Side-chain swaps in a nanobody against a bacterial cAMP-binding domain

The target is the cAMP-binding domain of CRP or of a regulatory subunit of cAMP-dependent protein kinases, from the Chryseobacterium group.

Target sequence: MIEEDCLRLHGAVSRRFTAGTLLFSGFEEVGYYFQIVSGLITFTLTDAHRHNRICTISGRGEANYSILTDFPPLLDAIALTECSVLIMPKENFLFMVASEKGMMMHILKYLSEQLYNCMETNRIEFNKSPSDKIIELLHFLKFEETDQELFSLEIDLNLDQIAMMSGLNTEICIATIEKMEKDDSIKIRNGRIYF

Starting nanobody, numbered sequentially along the chain: DVQLVESGGGSVQAGGSLRLSCAASGRDLNGYAIAWFRQAPGKEREFVVAIEWYVGKKSYADSVKGRFTISVDNAKDTVYLQMNSLKPEDTAVYYCAAGEVDEDGNVEYDYWGLGTQVTVSS

Structure prediction before any mutation:
């Protein structure tokens, strides 16, 4: 995460996006850097049958560092929830990275950690059960909540969204959710999941 | 004050292409969005596409997404609208508009051009 005051000094401005807003499409040139202040943004792959597959979910402090490449993004960036971001032109971002002491090394460390996590995810993914995939998503969503009591978080996602974000087909997701309710891993109240 | 001058309108057969231009002048466009609206006879003016000048974020109406492309030339303070696969339903006067973008991404378009006619015959 880059200090927000530093971003503002280099021309970043505040911007909000409502849930469902497309920030940019895959393979479209993007000329701006953004860093998430609050909310969740997904990076999704849309197939020819309009099935969306969420590849990553980004929250507070995360950013589109792929702007450092000369390549267009490979995925759609879509606000999953209402989001607040700091947004700035690519040229301002590149200048900031080159001119701020220690900034380049900070970003290199962050990207190296992301590469490590990607390789670890590939190594582990082969062995994950459907319930492990859903639990991992729920833990990710709850990670920075101040209240960590069991079932304190209402999951603001429907079953289709959970299936997409967990890499499951809808039938398997539904069956797994039912099993998780029976196992008391989650609670369902009025059609809403609590974790 | 922002002044907007459209050009590039004309007549074309269905399936054809046109490129509209909107030359902007009068002040620094950072903080502004530039948009195209269109109005067919007897209909309300409708949003077509917008671009935020500072960061280049684009927004398309569903009816034109994939067919129309907006771009900017910062050196000329000019916005282009490339219109492909034109349909008779695209026949309208096309207006360029500008307004300040607030923190929520809302724009009140206070500045308008005079419009340029686009006619698509079947």

All structures and effects described here come from comparing computed models of the complex, and none is measured.

The first mutant, G105R in the nanobody's CDR3, is predicted to destabilize the complex severely. The glycine only grazes target R15, and with arginine in its place the model finds no reliable binding arrangement. Added bulk or positive charge may be unwelcome in these surroundings, but there are no new contacts to test that idea. The starting sequence remains the working design.

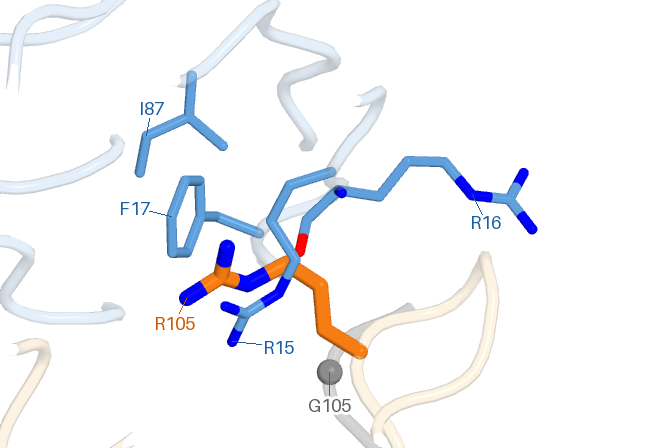
G105R laid onto the earlier pose near target R15, R16, F17 and I87, with the old side chain gray, the new one orange and target residues blue. Throughout, dashed lines are the polar contacts of just the one model drawn; some don't hold up in repeat predictions, and the text doesn't count them.

With E108D, also in CDR3, computed binding goes up. Neither the glutamate nor the shorter aspartate touches the target consistently, so the contacts do not explain the gain. D108 enters the working design.

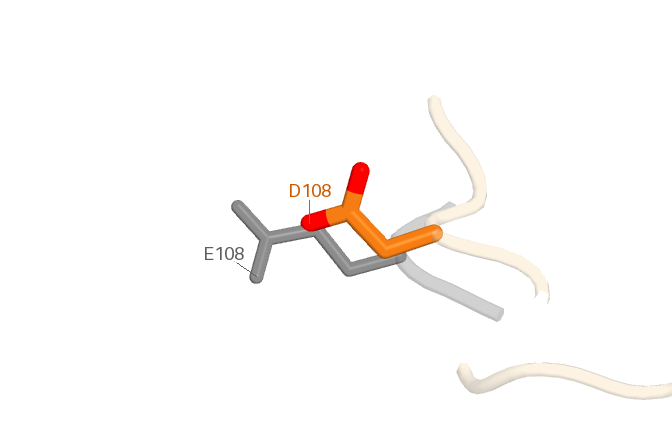
E108D, with no target residue close enough to be drawn.

Repeating G105R in the presence of D108 gives a large predicted loss. The slight contact of G105 with target R15 again gives way to a complex that cannot be modelled with confidence, and the glycine stays.

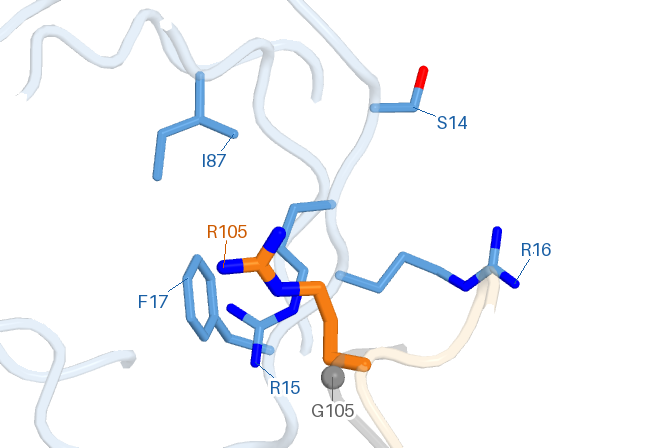
G105R laid onto the earlier pose, with target S14, R15, R16, F17 and I87.

Y54N, in CDR2, is expected to be a much weaker binder. The tyrosine hydrogen-bonds to the backbone of target G11, in a loop, and rests against both G11 and P89. The asparagine mutant has no dependable pose and is discarded. Asparagine can form hydrogen bonds, but it probably lacks the reach and flat surface needed to span these residues.

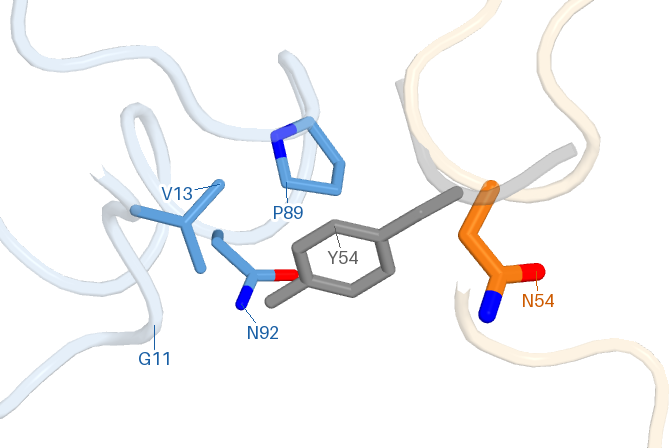
Y54N laid onto the earlier pose, with target G11, V13, P89 and N92.

The swap G105L is predicted to impair binding greatly. Where glycine brushes target R15, leucine leaves the nanobody without a credible placement. Since leucine is neutral, charge alone seems unlikely to explain the trouble at this position, and crowding in the present working design may contribute. G105 is retained.

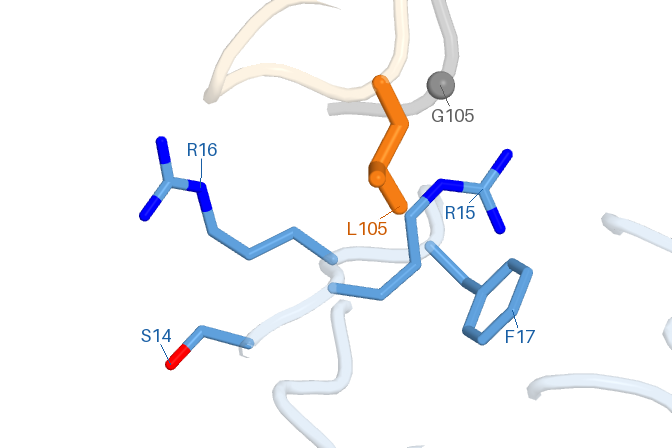
G105L laid onto the earlier pose, with target S14, R15, R16 and F17.

K57L, in CDR2, is predicted to stabilize the complex substantially. The lysine lies against target F17, L23 and Y32 and hydrogen-bonds to the backbone of L22, but it also holds a positive charge close to R15. Leucine keeps only the F17 contact. Elsewhere, nanobody Y54 gains target V13 and framework K65 meets target L22, while nanobody V55 loses target Y32. Relief of the repulsion, together with a nonpolar side chain beside an aromatic ring, plausibly outweighs the lost hydrogen bond. L57 joins D108 in the working design.

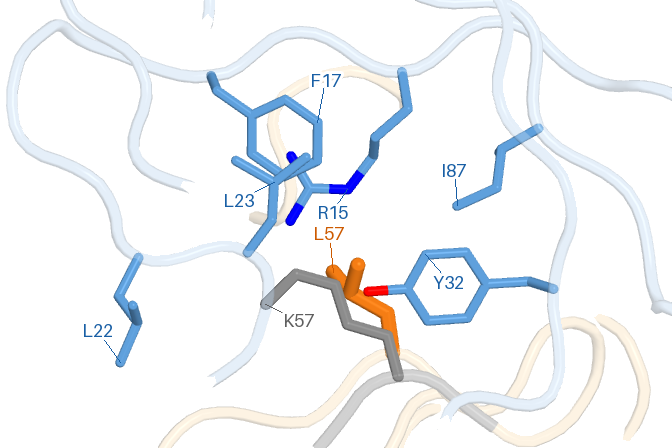
K57L, with target R15, F17, L22, L23, Y32 and I87.

Computed binding goes down sharply with E52Y. This CDR2 glutamate forms a salt bridge with R15, which projects from a target strand, and the tyrosine mutant cannot be placed reliably. An aromatic ring can stack against arginine, but here it appears a poor substitute for an opposite charge. E52 stays.

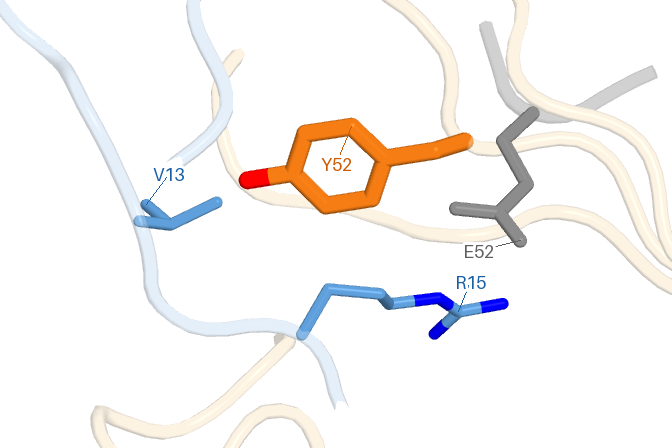
E52Y, with target V13 and R15.

D104I, in CDR3, brings a predicted loss and is not kept. The aspartate makes a salt bridge with target R16 and a backbone hydrogen bond to R15. Isoleucine preserves the hydrogen bond but merely leans against R16, and neighbouring nanobody E103 loses its contact with target S14. The missing charge is one possible cause, though the branched side chain may instead unsettle the loop.

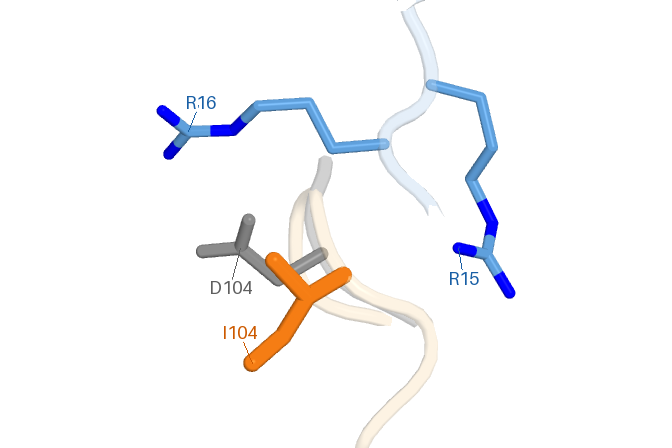
D104I, with target R15 and R16.

V55M, in CDR2, is expected to be a far weaker binder. Valine sits against target I87 and M88, whereas methionine leaves M88 and spreads across R15, F17, Y32 and I87. The pose shifts, nanobody Y54 loses both its hydrogen bond and its packing with target G11, and nanobody K65 parts from target L22. The longer side chain seems to win its own contacts by displacing the rest of the binder, and valine is kept.

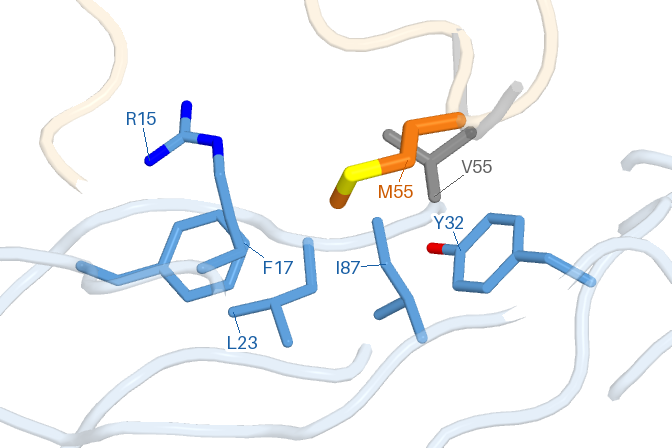
V55M, with the old binder laid onto the new pose and target R15, F17, L23, Y32 and I87 drawn.

The swap Y54R is predicted to destabilize the complex strongly. Arginine finds a salt bridge with target E91 but gives up the tyrosine's hold on G11, V13 and P89. Nanobody V55 trades target M88 for Y32, and the K65 contact with target L22 and the D104 hydrogen bond to target R15 disappear. One new ion pair apparently cannot replace a well-seated ring, so Y54 remains.

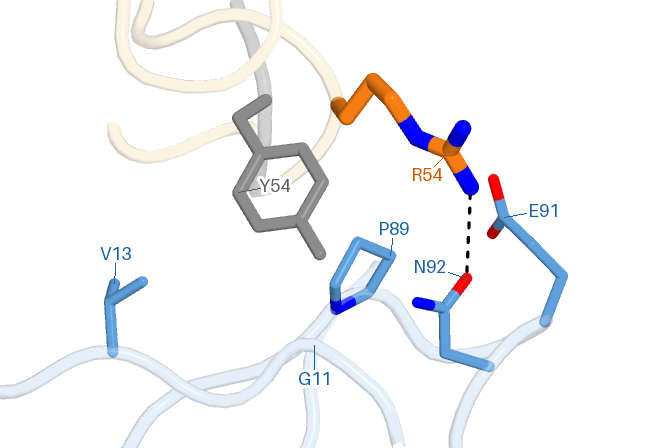
Y54R, with target G11, V13, P89, E91 and N92.

Y54L also produces a large predicted loss and is set aside. Leucine cannot make the side-chain hydrogen bond to target G11, and it only skims G31 and P89 where tyrosine covers G11, V13 and P89. Nanobody K65 again loses target L22, and D104 its hydrogen bond to target R15. Hydrophobicity alone thus seems insufficient at this position.

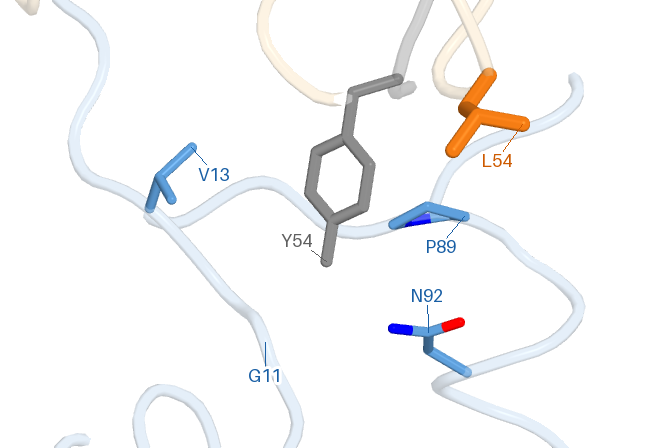
Y54L, with target G11, V13, P89 and N92.

G105R, now made alongside L57 and D108, is predicted to improve binding. In place of the glycine's glancing touch, arginine lies along target R15 and F17 and hydrogen-bonds to the backbone of R16. Nanobody E52 and V101 gain packing against target R15, and Y54 gains a hydrogen bond to target N92, in a helix, although D104 loses its backbone hydrogen bond to R15.

This mutant differs from the previous G105R mutant only by K57L. Lysine 57 occupies the same neighbourhood of target R15 and F17, so replacing it may free space and ease a concentration of positive charge. Crowding would also fit the G105L result, which was obtained with the lysine present. R105 becomes part of the working design.

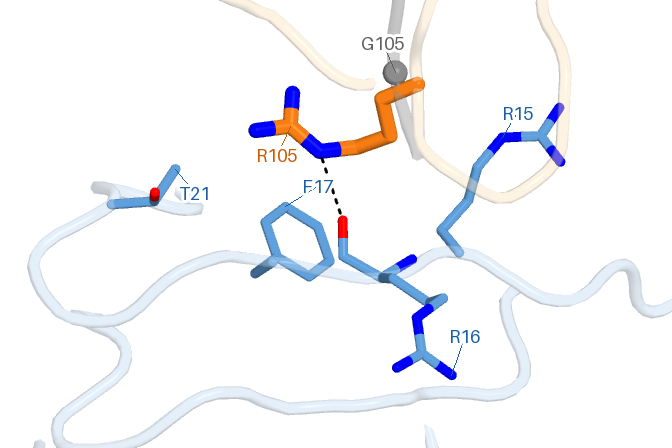
G105R, with target R15, R16, F17 and T21.

D104G leaves computed binding essentially unchanged. The salt bridge with target R16 is lost, and glycine scarcely reaches that residue. With R105 present, the bridge therefore appears dispensable. The earlier cost of isoleucine may reflect its shape, or the absence of R105, more than a fixed need for charge. The working design keeps D104.

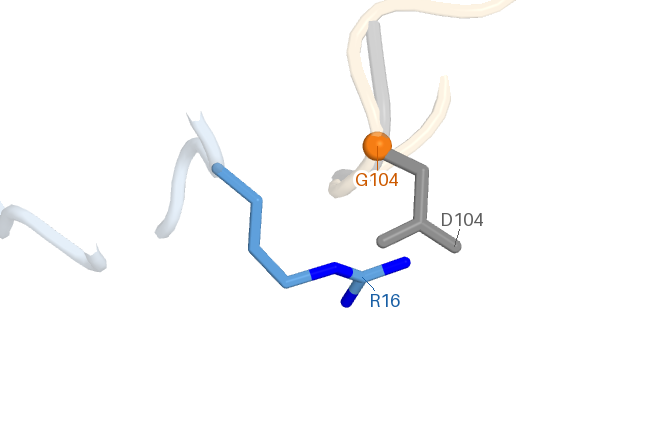
D104G, with target R16.

E52W is predicted to impair binding severely and is dropped. The glutamate now both lies against target R15 and pairs with its charge, while the tryptophan mutant yields no trustworthy complex. As with tyrosine, the swap removes the charge and adds a large ring, and either change could be responsible.

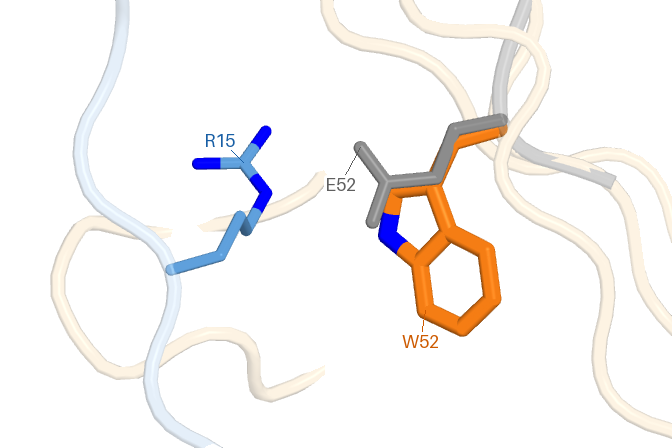
E52W laid onto the earlier pose, with target R15.

With Y54D, computed binding goes down. Tyrosine hydrogen-bonds to target N92 and the G11 backbone and covers G11 and P89, but aspartate retains only a faint contact with P89. Nanobody V55 picks up target P89, which may partly compensate. The loss is milder than for the other swaps here, though the working design has changed since then, and all are consistent with a need for both ring and hydroxyl. Y54 is retained.

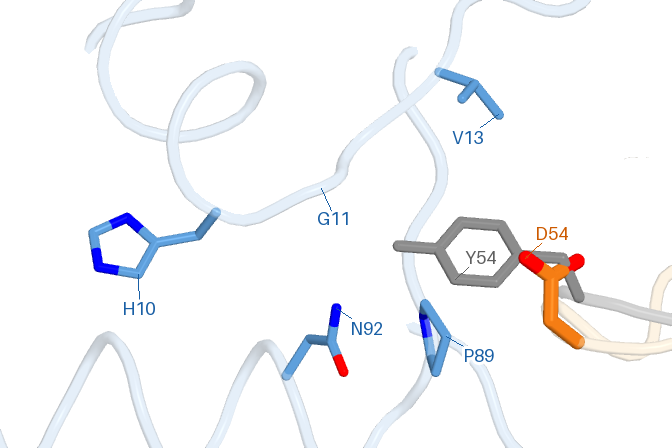
Y54D, with target H10, G11, V13, P89 and N92.

D102T, in CDR3, makes no appreciable difference to predicted binding. Aspartate and threonine both have only marginal contact with target R15, which suggests that the charge contributes little here. D102 stays.

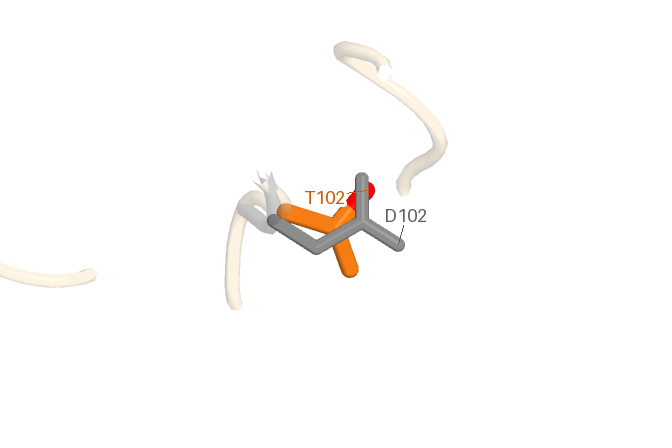
D102T, with no target residue near enough to be shown.

The best design overall carries E108D, K57L and G105R, and is expected to be a much stronger binder than the starting nanobody, with a confidently modelled interface.

Final sequence: DVQLVESGGGSVQAGGSLRLSCAASGRDLNGYAIAWFRQAPGKEREFVVAIEWYVGLKSYADSVKGRFTISVDNAKDTVYLQMNSLKPEDTAVYYCAAGEVDEDRNVDYDYWGLGTQVTVSS

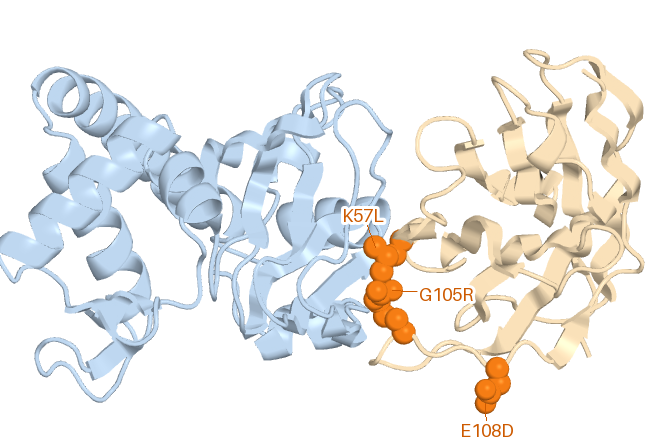
The whole final complex, with the target pale blue, the nanobody pale orange and the side chains that differ from the start as orange spheres.

The predictions favor a binder organized around target R15 and the nonpolar surface beside it, with CDR2 carrying much of the interface. Nanobody position 52 is best served by glutamate, paired with R15. Position 54 favors tyrosine, whose ring covers target G11 and P89 and which hydrogen-bonds to G11 and N92. Position 55 suits a compact hydrophobic side chain against target I87 and M88, and position 57 a neutral, nonpolar one such as leucine, which in the final model meets target F17 and Y32.

In CDR3, arginine at 105 is favored for its contacts with target R15, F17 and the R16 backbone, but only once leucine has replaced lysine at 57. Nanobody E103 adds a backbone hydrogen bond with target R16, while V101 and framework K65 touch target R15 and L22, respectively, though none of these three was varied. Aspartate is preferred at 108 for reasons the contacts do not reveal, and the charges at 102 and 104 appear optional in the final design. The predictions argue against large aromatics at 52, replacing the tyrosine at 54, methionine at 55, isoleucine at 104, and lysine at 57, especially together with a bulky residue at 105.